The binder covers a patch of the bacterial small ribosomal subunit protein uS8 that is made mostly of loops, with a few helix and strand residues alongside. The patch mixes charged side chains, exposed backbone and some hydrophobic surface.

Target sequence: MMTDPIADMLTRIRNAHLALHKEVSVPSSKMKEAIAAILKQEGYVDDVTVEDRNINIQLKYFKGKPAIEGLKRMSKPGRRVYVGAHEIPRVQNGLGICILSTSHGVLAGDKAHQMKVGGELLCEIW

Starting design, a helical minibinder of 87 residues: SVAAARRATGEPLKRRDFARDFRAKIRAHQAENGPLSPDKQERILNRYLTRDANYGLITQAQFDRLFKRLAAKIEAGDDSDDDVDDD

Every structure and outcome here is a computed prediction, and none has been checked by experiment. Each round mutates the parent, meaning the best design so far, and compares the variant with it.

## Round 1: K25A and H29F

In the binder's second helix, K25 lies against target G94 and L95, while H29 touches target Q92, N93 and L95 and hydrogen-bonds to Q92. In predicted binding, this pair versus the parent is a tie.

F29 still rests on target Q92 and L95, without the hydrogen bond, and A25 only grazes that loop. Aromatic packing may make up for what is lost, though the two effects cannot be separated. The parent stays.

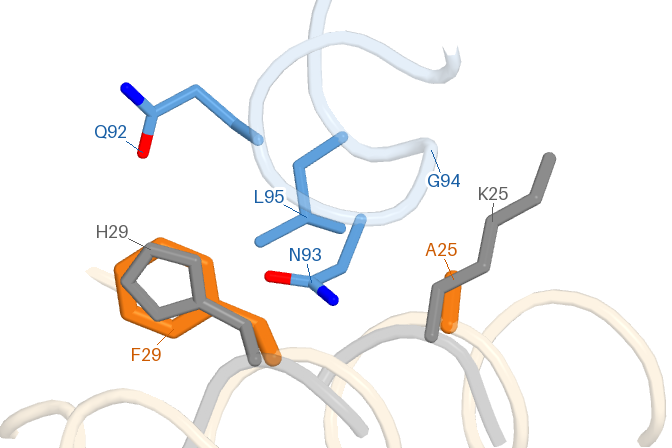
K25A and H29F beside target Q92, N93, G94 and L95, with old side chains gray, new ones orange and target residues blue. Dashes in these pictures mark polar contacts in a single prediction; the text counts only contacts that most of the models share.

## Round 2: Y48L and R51L

In the third helix, Y48 hydrogen-bonds to the backbone of target G94 and leans on L95, while R51 forms salt bridges with target E42 and D110. Against the parent, the double mutation is predicted to lose on binding.

The binder sits differently, and neither leucine holds a lasting contact. Leucine cannot supply hydrogen bonds or charge, which probably help position this helix, but either mutation could be responsible. Neither is kept.

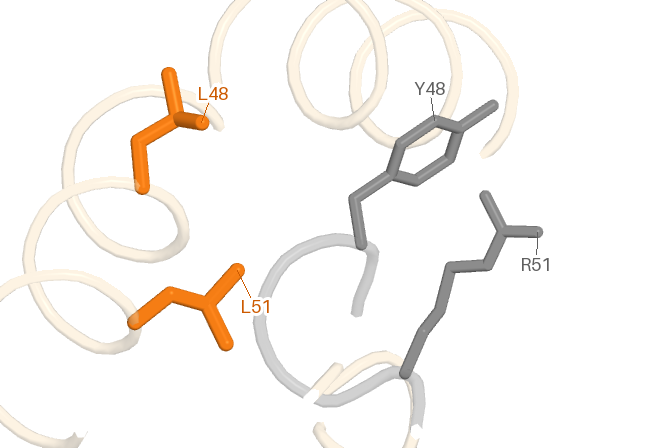
Y48L and R51L, with the old binder overlaid on the new pose.

## Round 3: R47I

R47, also in the third helix, lies across target G43 and Y44 and hydrogen-bonds to Y44 and the L95 backbone. The expected effect of R47I on affinity is detrimental.

The pose changes, leaving I47 without a stable partner. In this parent, arginine's reach and polar tip seem to help hold the binder in place. R47 stays.

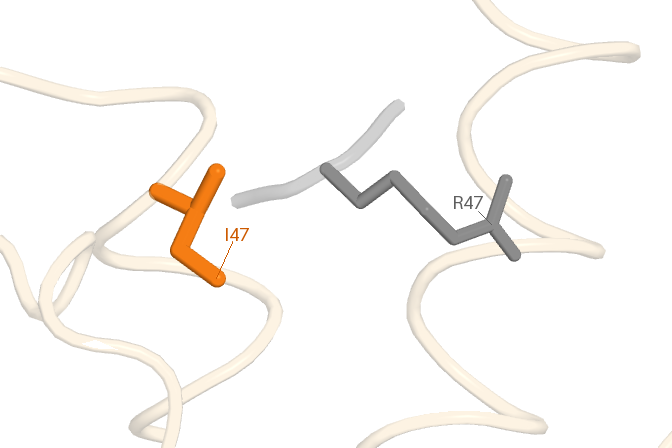
R47I, with the old binder superimposed on the new pose.

## Round 4: I44E

The third helix's I44 makes a hydrophobic contact with target L95. I44E is predicted to be a setback.

E44 hardly reaches that leucine. Binder R47 loses its hydrogen bond to target Y44, and binder F67 replaces F63 against target F62. A carboxylate is costly to strip of water and probably suits this nonpolar spot poorly. The mutation is dropped.

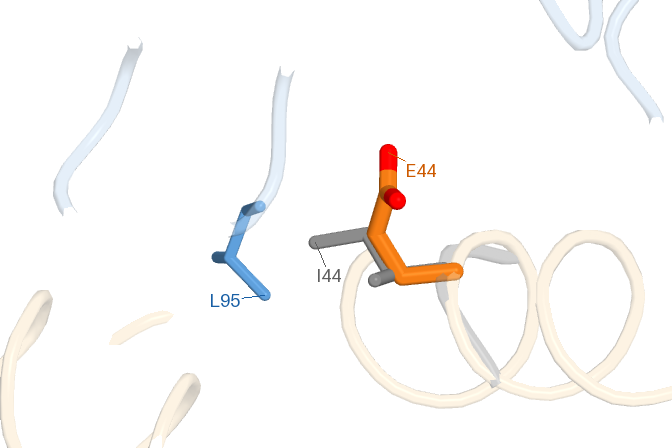
I44E beside target L95.

## Round 5: K25I and E42N

Binder K25 rests on target G94 and L95. The binder's E42, in the third helix, touches target F62 and forms a salt bridge with K63. The computed call on this pair is far worse.

The binder takes another pose, with neither new residue steadily engaged. Losing both contacts together may loosen its placement, but the blame cannot be divided. The parent stands.

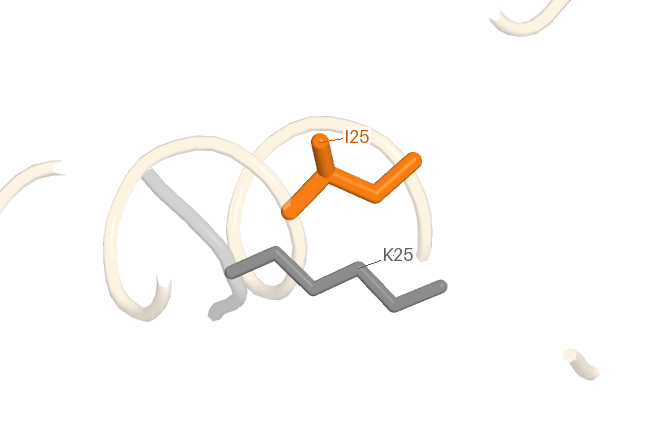
K25I, with the old binder laid over the new pose.

## Round 6: R15G

R15, in the second helix, has no lasting contact with the target. In the model, R15G appears to improve binding.

G15 makes no steady contact either, but the third helix adjusts. Binder N46 gains a hydrogen bond to target K60, R47 a salt bridge to target E42, and T50 packing against target G43, while D52 lets go of target K40 and Q41. The effect seems indirect, and the contacts do not show how glycine causes it. This variant becomes the parent.

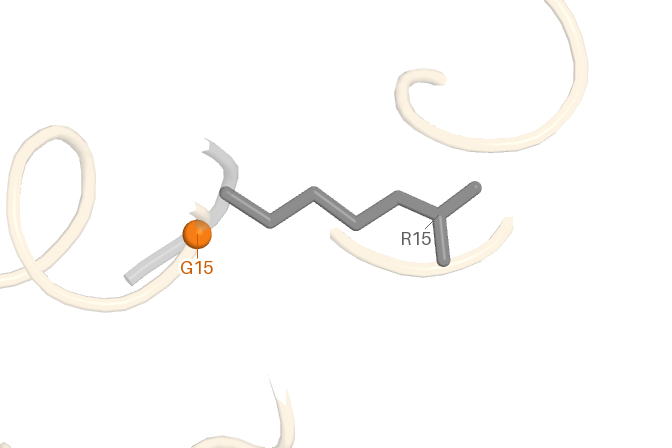
Close-up of R15G on the binder.

## Round 7: R47I

In the new parent, R47 lies on target G43 and Y44, pairs with target E42, and hydrogen-bonds to Y44 and the backbones of E42 and L95. R47I versus this parent comes out even in predicted binding.

Unlike in round 3, isoleucine stays against target G43 and Y44. Binder D39 gains a salt bridge to target K63, and binder R51 a hydrogen bond to the target's E42 backbone. These may offset the lost polar contacts, suggesting that a mutation's cost depends on its background. R47 is retained.

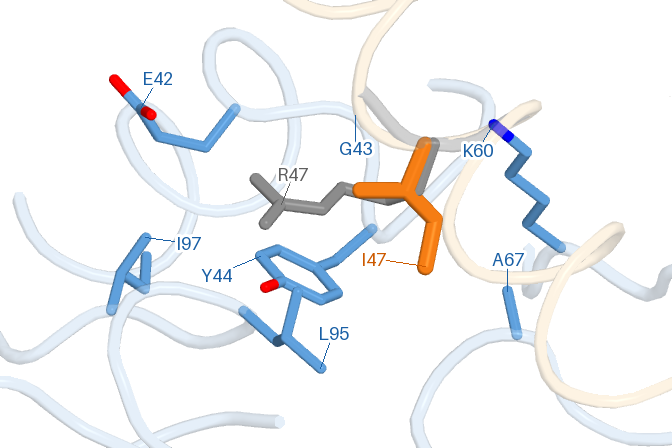
R47I among target E42, G43, Y44, K60, A67, L95 and I97.

## Round 8: E42K and R43M

Binder E42 pairs with target K63, while its neighbor R43 touches target F62 and pairs with target E69. Against the parent, these mutations are expected to tie on binding.

Both salt bridges disappear, but both new side chains lie against target F62, and M43 also meets target E69. Packing by these long side chains may substitute for the charge pairs. Neither is carried forward.

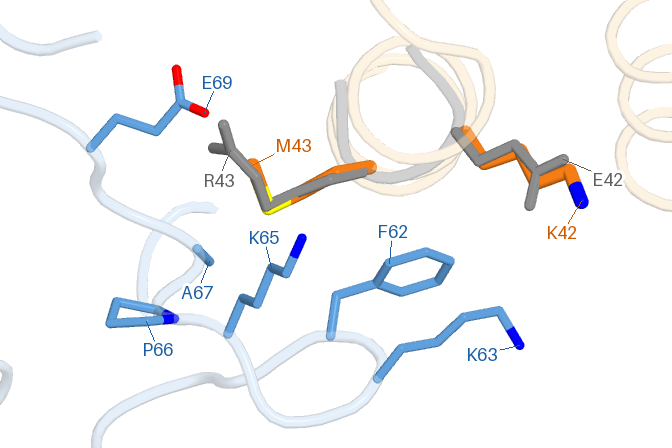
E42K and R43M near target F62, K63, K65, P66, A67 and E69.

## Round 9: R47H

Binder R47 ties together target E42, G43, Y44 and L95. The modelled effect of R47H on affinity is harmful.

H47 keeps the packing on target G43 and Y44 and the bond to the E42 backbone, but loses the salt bridge and the bonds to Y44 and L95. Binder Y55 gains contact with target E42, while binder K25 leaves target L95. Short and mostly neutral, histidine probably cannot span the site, and the compensating bonds of round 7 do not appear. The parent stays.

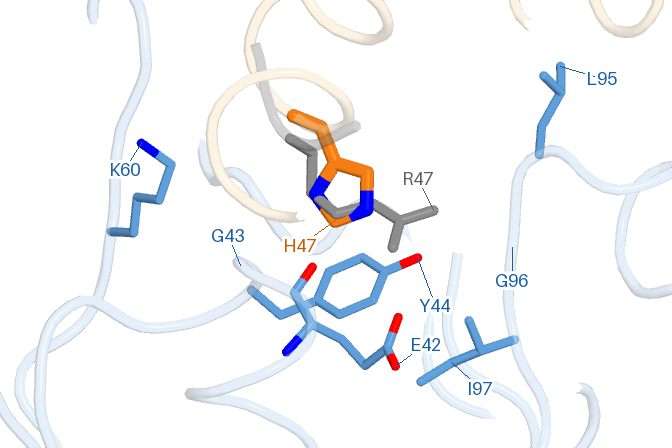
R47H among target E42, G43, Y44, K60, L95, G96 and I97.

## Round 10: A4L and R47T

A4, in the first helix, only brushes target Q114, whereas R47 bonds to target E42, Y44 and L95. The pair is predicted to be a major setback.

L4 has no steady contact, and T47 keeps only the packing on target G43 and Y44. Binder N46, T50 and N54 also lose links to target K60, G43 and K40, respectively. Uncompensated loss of arginine's bonds is a plausible cause, though A4L may contribute. Both are dropped.

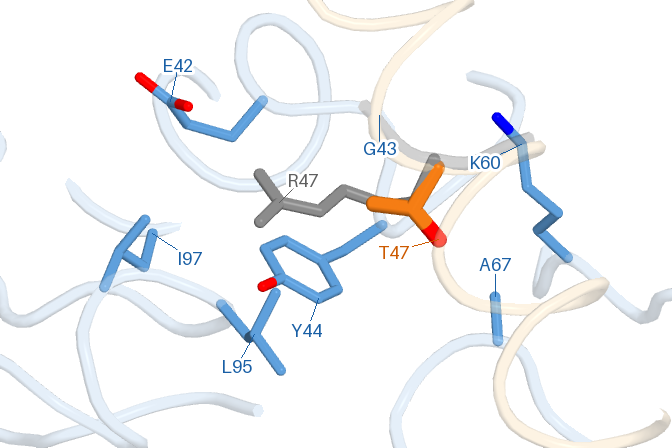
R47T with target E42, G43, Y44, K60, A67, L95 and I97.

## Round 11: A8R

A8, in the first helix, sits against target Q114. The computed call on A8R is no real difference.

R8 finds no lasting partner, which suggests that the small alanine contact adds little in this parent. A8 stays.

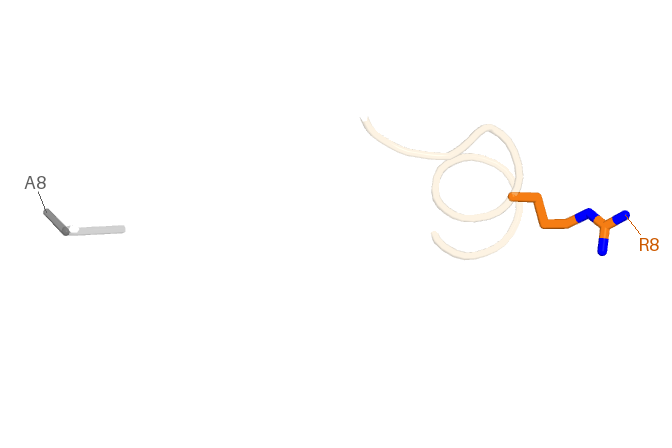
A8R, with the old binder overlaid on the new pose.

## Round 12: R43M and R47I

Binder R43 touches target F62 and pairs with E69, while binder R47 bonds to target E42, Y44 and L95. Together, the mutations appear to impair modelled binding severely.

M43 lies against target F62, K65 and A67, and I47 against target G43, Y44 and A67. Despite some new contacts elsewhere, binder N54 loses its hold on target K40 and Q41. R47I alone ties on this parent, as does R43M alongside E42K, so the two arginines may cover for each other. Tolerated mutations need not be tolerated together, and the parent stands.

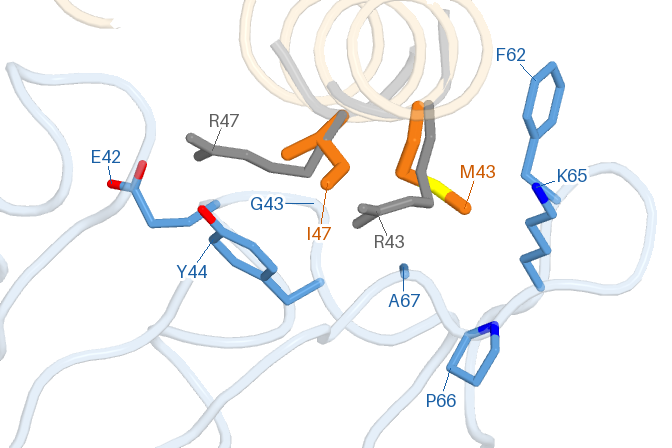
R43M and R47I near target E42, G43, Y44, F62, K65, P66 and A67.

## Round 13: A53L and Y55R

Late in the third helix, A53 has no steady target contact, while Y55 rests on target Q41 and hydrogen-bonds to target E42. Versus the parent, the predicted binding advantage goes to the variant.

R55 forms salt bridges with target E42 and D110, and L53 remains unengaged. A positive charge between two acidic residues is the likeliest explanation, although L53 could help by stabilizing the binder. Both mutations pass into the new parent.

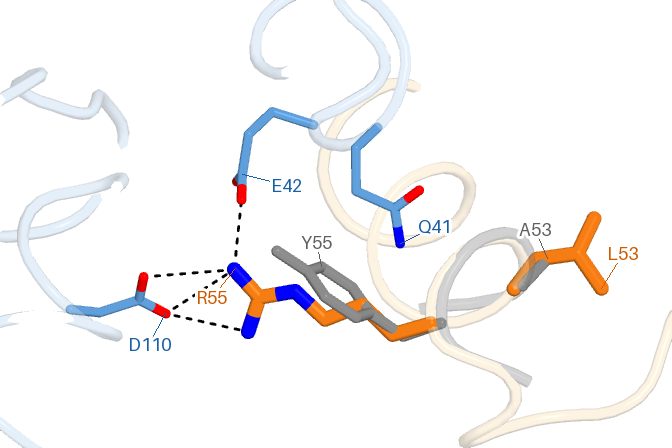
A53L and Y55R with target Q41, E42 and D110.

## Round 14: N46H

N46, midway along the third helix, hydrogen-bonds to target K60 and touches F62. Against the parent, N46H is predicted to tie on binding.

Histidine preserves both contacts, probably because it too can accept a hydrogen bond. Binder R43 trades its salt bridge with target E69 for packing against target K65. N46 is kept.

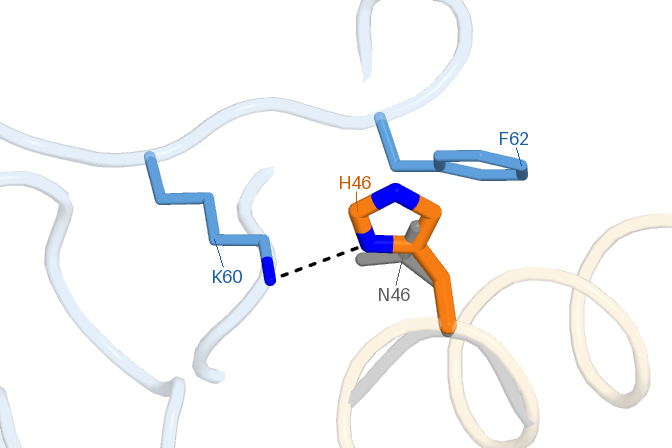
N46H beside target K60 and F62.

## Round 15: A28L and R43E

A28, in the second helix, skims target N93. Binder R43 lies on target F62 and A67 and pairs with E69. The expected effect on affinity is detrimental.

L28 settles against target N93, and E43 keeps the packing but not the salt bridge. Binder D39 and E75 gain salt bridges to target K63, while binder K25 and H29 lose contacts along target N93 to L95. Repulsion between E43 and target E69 could explain the result, as could crowding by L28. Neither mutation is kept.

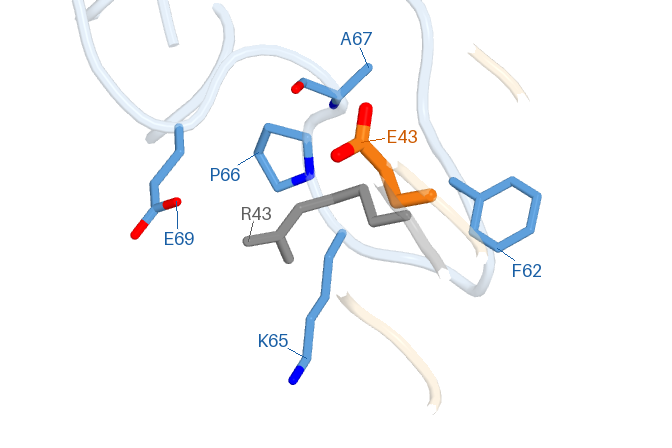
R43E near target F62, K65, P66, A67 and E69.

## Round 16: A8Q and R47F

Binder A8 touches target Q114 and bonds to it through its own backbone, while R47 holds its network with target E42, G43, Y44 and L95. This pair is predicted to be a large setback.

Q8 keeps alanine's contacts, but F47 touches only target Y44. Binder K25 and I26 come away from target L95, although R43 and R51 gain contacts elsewhere. A rigid ring with no polar tip probably fits poorly here, but the round does not isolate it. The parent stays.

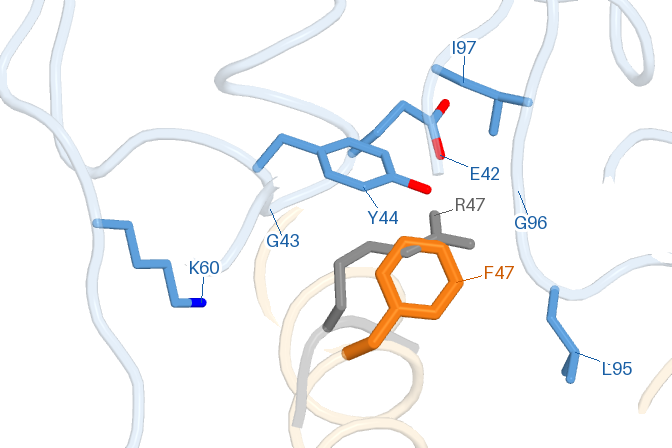
R47F among target E42, G43, Y44, K60, L95, G96 and I97.

## What the predictions favor

The best design overall is the round 13 variant, carrying R15G, A53L and Y55R. It ranks far above the start in predicted binding, and its interface is modelled with confidence.

Final sequence: SVAAARRATGEPLKGRDFARDFRAKIRAHQAENGPLSPDKQERILNRYLTRDLNRGLITQAQFDRLFKRLAAKIEAGDDSDDDVDDD

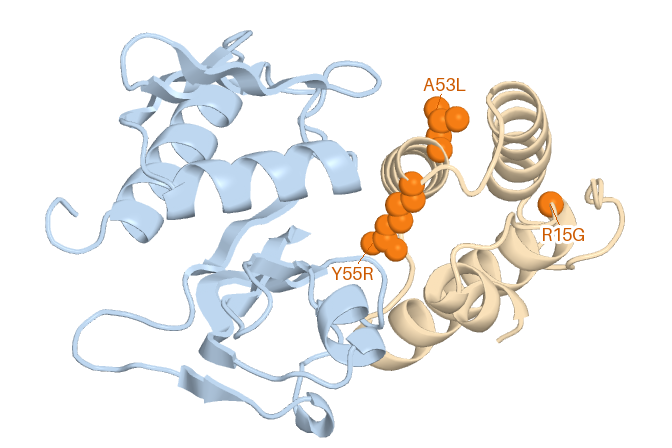
The final complex, with the target pale blue, the binder pale orange and side chains that differ from the start as orange spheres.

The predictions favor a third helix that meets the target's acidic residues and exposed backbone with long, positive side chains. Binder R47 is central, linking target E42, Y44 and L95, and no replacement tried beats it. On either side, binder R43 pairs with target E69 and binder R55 with target E42 and D110. Away from the interface, glycine is favored over arginine at binder position 15, while L53 is supported only together with R55.

Target L95 appears to want nonpolar cover, supplied by binder I26, I44 and the ring of Y48, and the binder's Y48 and R51 are favored over a pair of leucines. There is more freedom at binder position 8, at 46 between asparagine and histidine, and perhaps at 29, where another ring ties in combination with K25A.

The changes to avoid, by these predictions, are a negative charge at binder position 44 and probably at 43, the combination of K25I and E42N, and giving up R47, especially along with R43.